# Changing a nanobody against an AlpA family transcriptional regulator

The target is an AlpA family transcriptional regulator from Oxalobacteraceae.

Target sequence: MKEHVMTTTRKFLRLPAVIEATGWSRATVWRKVKAGILPAPIPIGPKSVAWDAAEIAQWQQRCIDASRSIT

Starting nanobody, numbered sequentially: EVQLVESGGGLVQPGGSLRLSCAASGVTSSINAMGWFRQAPGKGREFVATHSGILINGRTNYADSVKGRFTISRDNAGNSVYLQMNSLRAEDTAVYYCLFSELLPGGPFSFADYWGQGTQVTVSS

Predicted complex (target, then binder):
Amino acid sequence: MKEHVMTTTRKFLRLPAVIEATGWSRATVWRKVKAGILPAPIPIGPKSVAWDAAEIAQWQQRCIDASRSIT
Amino acid sequence: EVQLVESGGGLVQPGGSLRLSCAASGVTSSINAMGWFRQAPGKGREFVATHSGILINGRTNYADSVKGRFTISRDNAGNSVYLQMNSLRAEDTAVYYCLFSELLPGGPFSFADYWGQGTQVTVSS
């Protein structure tokens, strides 16, 4: 469930949103976390993790910038 | 094609030190990350340390279990990565694998991953 409140609240992304944001499979997402390429998720409960949405957005921008510098 | 050659493994007593090296050849992109993973007998491969290169301005990351004891570094060309392992413990015993991940043309998420053959580290009295 997505929650947005008046104060600055951190948005969390669950695995499906990260898959969509990268175009990677579930297995690839976890492989890239382990490789240190994708930022690691944070625990949000005893058996539950999520990604900080702002961190993912910053990471996406860095990847875009890097991809453009290869050309 | 990227090829990785690891070295520096061996047998050491608890409290000792080892330095692992990994040299990459056939590198096609300056946009890459290098790191170390390890696999103990009967366990899955686990993250140890990574040096993420240009993606995060040469930022290093460590597993909690090795922070303060292990140091990852890269040479100036970025084609070799090193893992200085100090204050070694029995639980550090594992095969250590070098990972090389490079960004290829085709988009911001087009990474290729390459793994080394592994080098054995044994911490035992």

All structures and changes in binding described here are computational predictions, not experimental observations.

## 1. T50M + S52L

In the binder's CDR2, Thr50 hydrogen-bonded to the backbone of target Ala35 and lay against Gly36, which the binder's Ser52 only grazed. With both replaced, predicted binding was essentially unchanged, and the starting design was kept.

Met50 rested on target Ala35, and Leu52 on Gly36 and Ile37. The hydrogen bond at position 50 was lost, as was one from the binder's Leu55 backbone to target Arg62. New nonpolar contact may have roughly offset the lost bonds.

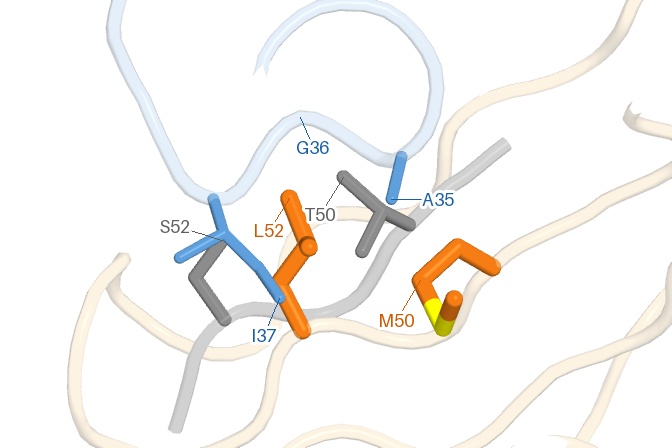
T50M + S52L beside target Ala35, Gly36 and Ile37, with old side chains in gray, new ones in orange and target residues in blue. In every panel, a dashed line is a polar contact in that particular model; a bond that most other predictions lack is treated as absent in the text.

## 2. A33S + D113F

Ala33 in CDR1 touched target Ile37, while Asp113 in CDR3 formed a salt bridge with target Lys32. This variant was predicted to bind far more weakly and was discarded.

The model could not place it reliably. Phenylalanine cannot form the salt bridge, and serine brings a polar group to a hydrophobic neighbor, so either change could have been responsible.

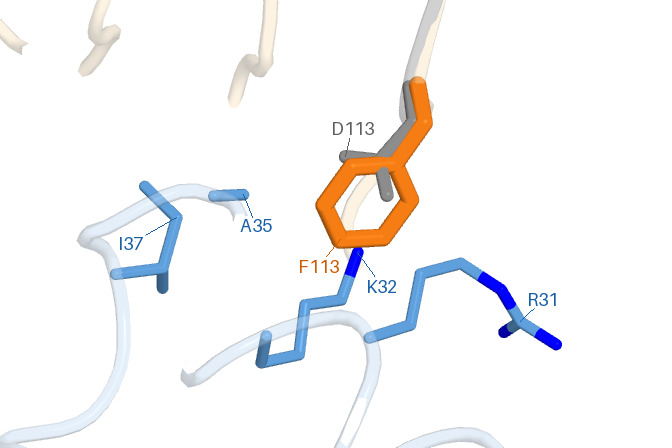
D113F laid onto the earlier design's pose, with target Arg31, Lys32, Ala35 and Ile37.

## 3. P108S

Pro108 in CDR3 sat against Cys63 and Ile64 of a target helix. Serine made the design inferior by the score, so proline stayed.

No dependable binding geometry emerged. Proline both offers a nonpolar ring and restricts the backbone, and serine probably gave up both advantages.

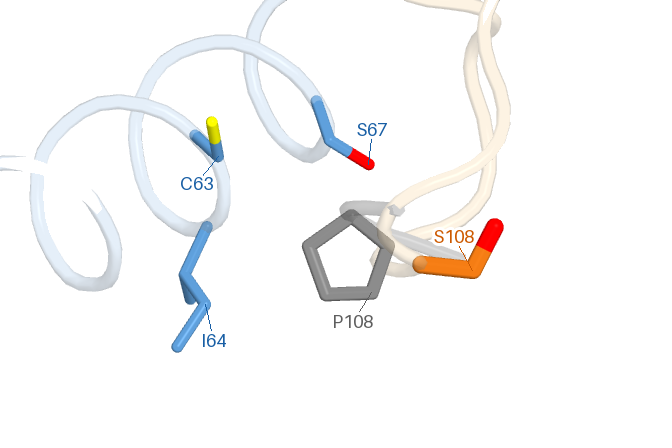
P108S near target Cys63, Ile64 and Ser67.

## 4. N57D

Asn57 in CDR2 had no persistent contact with the target. With aspartate there, the modelled interface improved greatly, and this variant became the best design so far.

Asp57 made no lasting contact either. Elsewhere, the binder's framework Phe47 met target Lys34, and its Gly107 backbone hydrogen-bonded to target Ser67. The added negative charge may have suited nearby basic target residues, but no direct contact explained the gain.

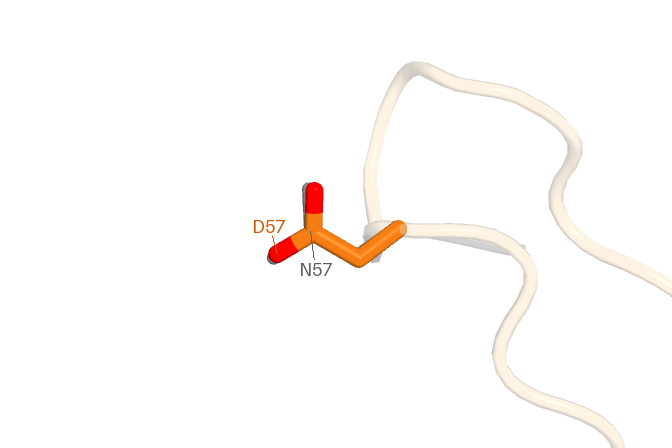
N57D, with the old binder laid onto the new pose and no target residue near enough to draw.

## 5. E102Q + L104I

In CDR3, Glu102 had no regular partner on the target, and Leu104 only brushed target Ile70. The variant was predicted to bind more tightly, and both changes were carried forward.

Gln102 and Ile104 were as uninvolved as their predecessors. However, the binder's Asp57 now formed a salt bridge with target Arg62, while the Gly107 hydrogen bond disappeared. A small shift in pose may have favored the charge pair, though neither change could be credited alone.

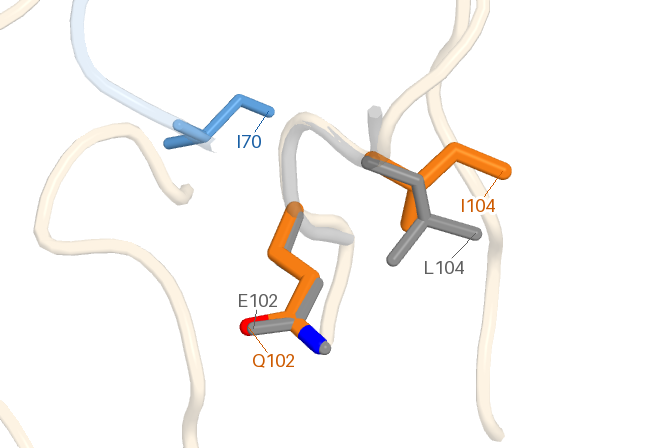
E102Q + L104I, shown with target Ile70.

## 6. S52H + F109W

The binder's Ser52 now hydrogen-bonded to the backbone of target Gly36. Phe109 in CDR3 nestled among target Thr22, Trp24, Trp59, Gln60 and Cys63, and its backbone hydrogen-bonded to Trp24. Predicted binding was sharply reduced, and the pair was rejected.

The model found no convincing complex. Tryptophan may have overfilled the pocket around Phe109, or histidine may have fitted poorly against the target backbone.

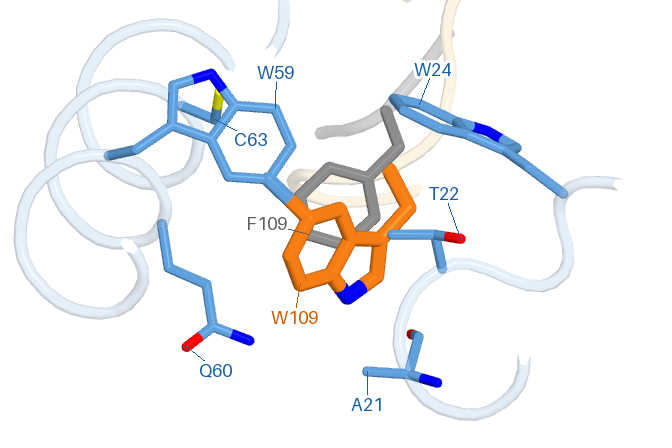
F109W among target Ala21, Thr22, Trp24, Trp59, Gln60 and Cys63.

## 7. I104L + G107R

Ile104 and Gly107 in CDR3 made only glancing contact with target Ile70 and Ser67, respectively. The modelled interface deteriorated, and neither change was kept.

Leu104 lost steady contact, and Arg107 still only skimmed Ser67, although the binder's Ile54 gained a backbone hydrogen bond to target Arg62. Arginine found no charge partner and may have constrained a loop that relied on glycine's flexibility, but its effect was not isolated.

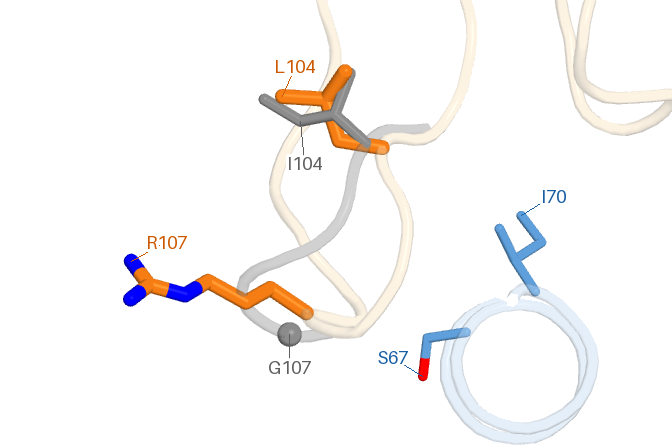
I104L + G107R beside target Ser67 and Ile70.

## 8. R59E

Arg59 in CDR2 formed a salt bridge with target Glu55. With the charge reversed, the variant was predicted to bind more weakly, so arginine was retained.

Glu59 had no stable contact, and the binder's Ile56 left target Leu38. The likely cause was the exchange of an attractive charge pair for a repulsive one. Negative charge was therefore not helpful everywhere in this loop.

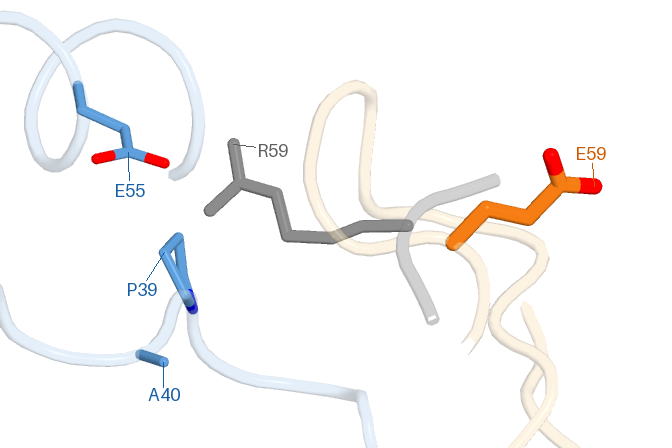
R59E near target Pro39, Ala40 and Glu55.

## 9. D57W + R59I

The binder's Asp57 and Arg59 made salt bridges with target Arg62 and Glu55, respectively. The variant was far inferior by the score and was set aside.

Trp57 lay against target Glu55, Gln58 and Trp59, while Ile59 made no lasting contact. The binder's Leu55 and Ile56 also lost hydrophobic contacts. The new surface contact apparently could not repay these losses and the removal of both salt bridges.

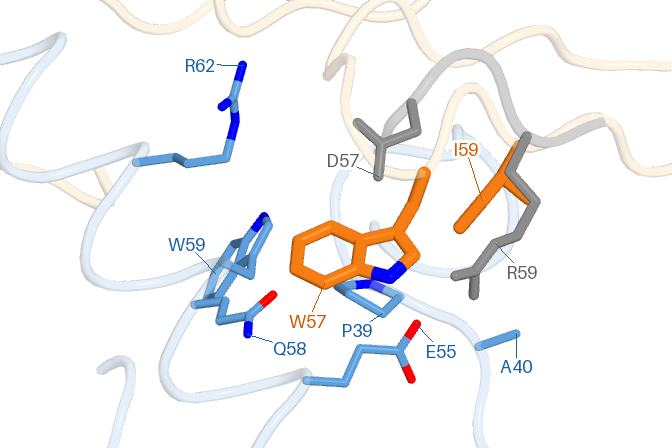
D57W + R59I with target Pro39, Ala40, Glu55, Gln58, Trp59 and Arg62.

## 10. G107L

Gly107, which lightly touched target Ser67, was changed alone. Predicted binding was reduced, and glycine stayed.

Leu107 came no more firmly into contact with Ser67. The binder's Ile31 and Ile56 gained contacts, while Ala33 and Leu55 lost some. Both this variant and the one carrying Arg107 fared worse, suggesting that the loop preferred glycine's small size or backbone freedom.

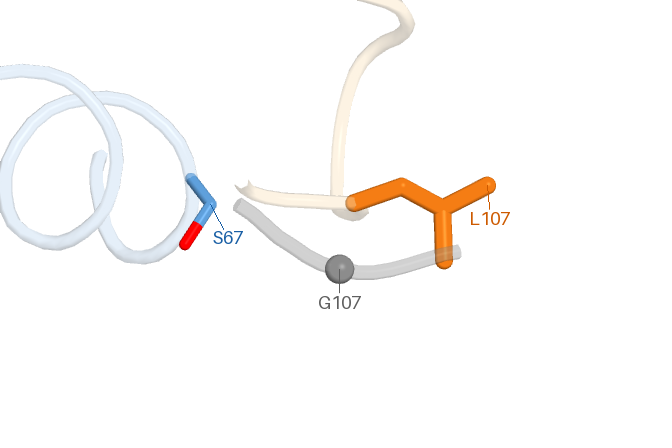
G107L next to target Ser67.

## 11. L55G + F111I

Leu55 in CDR2 touched target Ile37, Trp59 and Cys63, and its backbone hydrogen-bonded to Arg62. Phe111 in CDR3 covered target Trp24, Ile37 and Cys63. The modelled interface deteriorated severely, and the variant was dropped.

Its position on the target was uncertain. Both changes removed bulk from the same hydrophobic patch, and glycine may also have loosened CDR2. Their shares of the loss could not be separated.

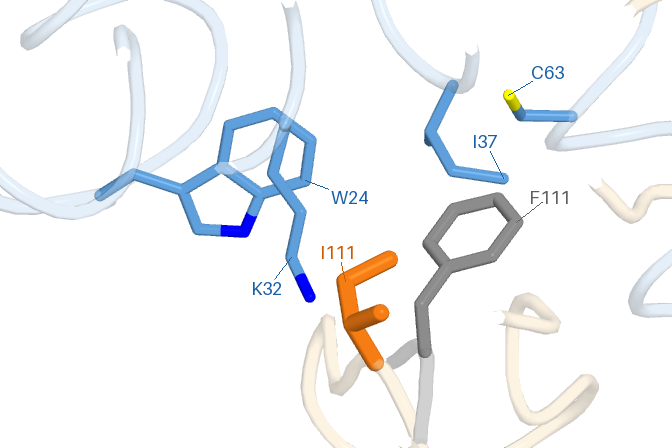
F111I laid onto the earlier design's pose, with target Trp24, Lys32, Ile37 and Cys63.

## 12. I31F + I54W

Ile31 in CDR1 rested on target Ala66, and Ile54 in CDR2 grazed target Arg62. This variant was superior by the score and became the best design so far.

Phe31 spread across target Arg62, Cys63 and Ala66, whereas Trp54 had no steady contact. The binder's Ile56 gained contact with target Ile37 and a backbone hydrogen bond to Arg62. Meanwhile, the binder's Ala33 and Leu55 left target Ile37, and Leu55 also left Trp59. Broader coverage of the helix by Phe31 was a plausible reason, but Trp54 could have helped by reshaping CDR2.

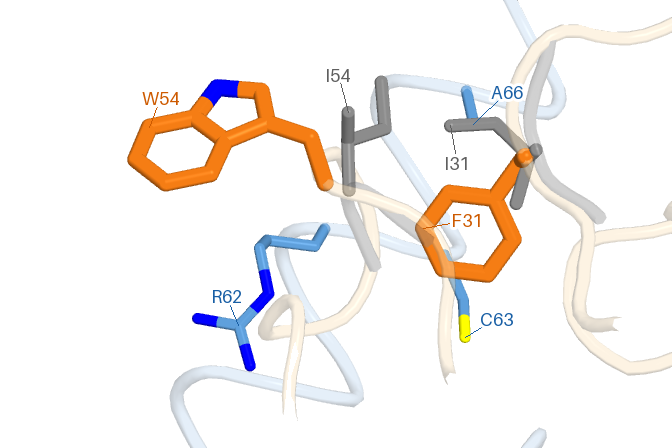
I31F + I54W with target Arg62, Cys63 and Ala66.

## 13. L55Q + I104Y

The binder's Leu55 now contributed mainly its backbone hydrogen bond to target Arg62, and Ile104 only just reached target Ile70. Predicted binding was greatly reduced, so both were left as they were.

Gln55 lost that bond and merely brushed target Glu55, while Tyr104 remained peripheral. The binder's Ile56 lost its hold on target Ile37 and Arg62, despite new contacts nearby. CDR2 seemed to have shifted unfavorably, though either change could have caused this.

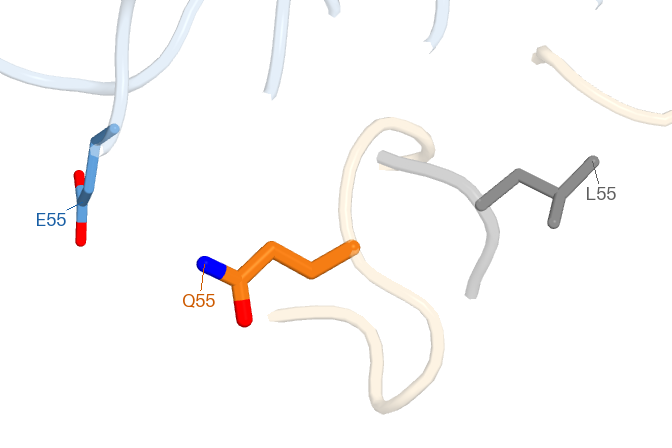
L55Q near target Glu55, with the old binder laid onto the new pose.

## 14. L55E

Leu55, with its backbone bond to target Arg62, was next changed alone. Predicted binding was about the same, and the best design so far kept its leucine.

The binder's Glu55 touched target Arg62 only faintly, forming no salt bridge, and the other contacts held. A hydrophobic side chain thus seemed dispensable here at this stage. That cast some suspicion on Tyr104 in the preceding variant, although glutamine and glutamate need not behave alike.

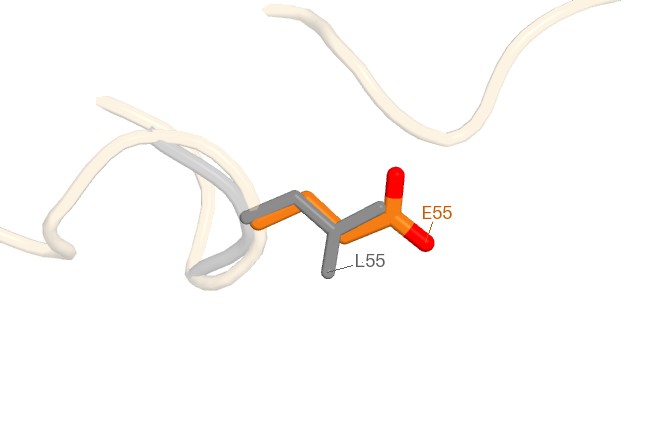
L55E, with no target residue close enough to draw.

## 15. L103V

Leu103 in CDR3 lay along target Ala66, Ser67 and Ile70. The valine variant was predicted to bind much more weakly and was not kept.

Val103 retained only the Ile70 contact. Although still hydrophobic, it was probably too short to span this stretch of helix.

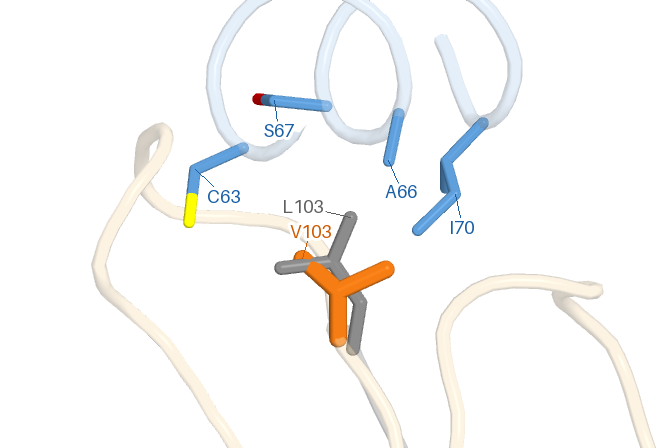
L103V beside target Cys63, Ala66, Ser67 and Ile70.

## 16. P108G

The binder's Pro108 still rested against target Cys63 and Ile64. With glycine, the modelled interface deteriorated markedly, and proline was again retained.

Gly108 lost both contacts and only grazed target Ser67. The binder's Ile56 also lost its contacts with target Ile37 and Arg62. Together with the serine result, this suggested a need for proline's ring, its rigidity or both.

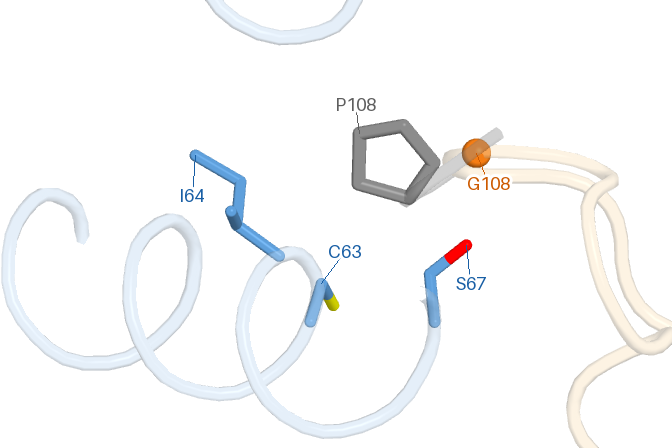
P108G near target Cys63, Ile64 and Ser67.

## 17. P105F + F111W

In CDR3, Pro105 touched target Ile70, and Phe111 lay against target Trp24 and Ile37. The variant was much inferior by the score and was rejected.

Phe105 contacted target Thr71 instead, while Trp111 kept both partners and added Lys32. The binder's Thr50 lost its hydrogen bond to the backbone of target Ala35, and both it and the binder's Ala33 drew away from Gly36. The added bulk or the loss of proline may have displaced the binder.

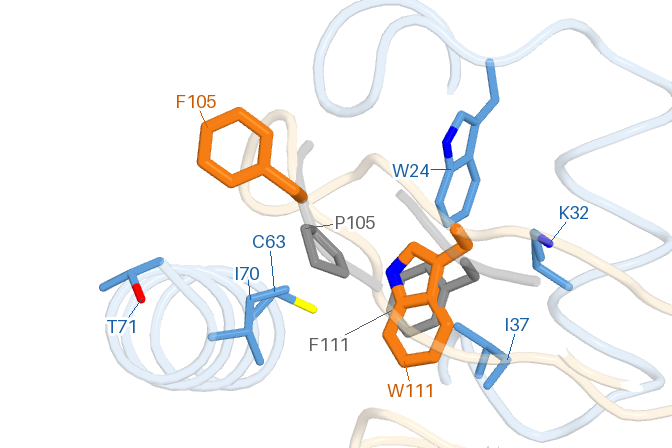
P105F + F111W with target Trp24, Lys32, Ile37, Cys63, Ile70 and Thr71.

## The best design

The best design overall was variant 12, carrying I31F + I54W + N57D + E102Q + L104I. It was predicted to bind far more tightly than the starting nanobody, with a confidently modelled interface.

Final sequence: EVQLVESGGGLVQPGGSLRLSCAASGVTSSFNAMGWFRQAPGKGREFVATHSGWLIDGRTNYADSVKGRFTISRDNAGNSVYLQMNSLRAEDTAVYYCLFSQLIPGGPFSFADYWGQGTQVTVSS

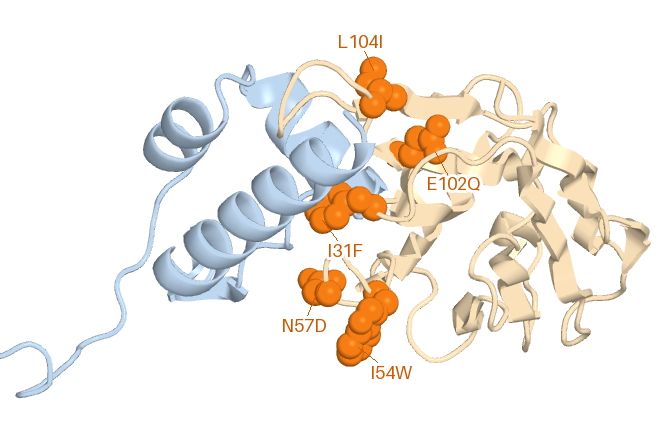
The final complex, with the target in pale blue, the binder in pale orange and side chains that differ from the start as orange spheres.

## What this target wants from a binder

The predictions favored a closely fitted hydrophobic CDR3. Phe109 filled the pocket around target Trp24 and Trp59, and Phe111 covered Trp24 and Ile37. Along the target helix from Arg62 to Ile70, the favored binder residues were the long Leu103, prolines at 105 and 108, and the aromatic Phe31 of CDR1. Single changes supported Leu103, Pro108 and Gly107, whereas evidence for positions 31, 105, 109 and 111 came from pairs.

Around this core, the predictions favored complementary polar groups. The binder's Arg59 paired with target Glu55, and Asp113 with Lys32, while the small hydroxyl side chains of Thr50 and Ser52 bonded to the target backbone at Ala35 and Gly36. Aspartate at binder position 57 brought the largest gain, although its salt bridge to target Arg62 appeared only in some models.

The predictions argued against shortening Leu103, replacing Pro108 with small residues, putting a large side chain at 107 or reversing the charge at 59. Variants that resized Phe109 or Phe111 also fared badly, as did those that traded salt bridges for hydrophobic bulk.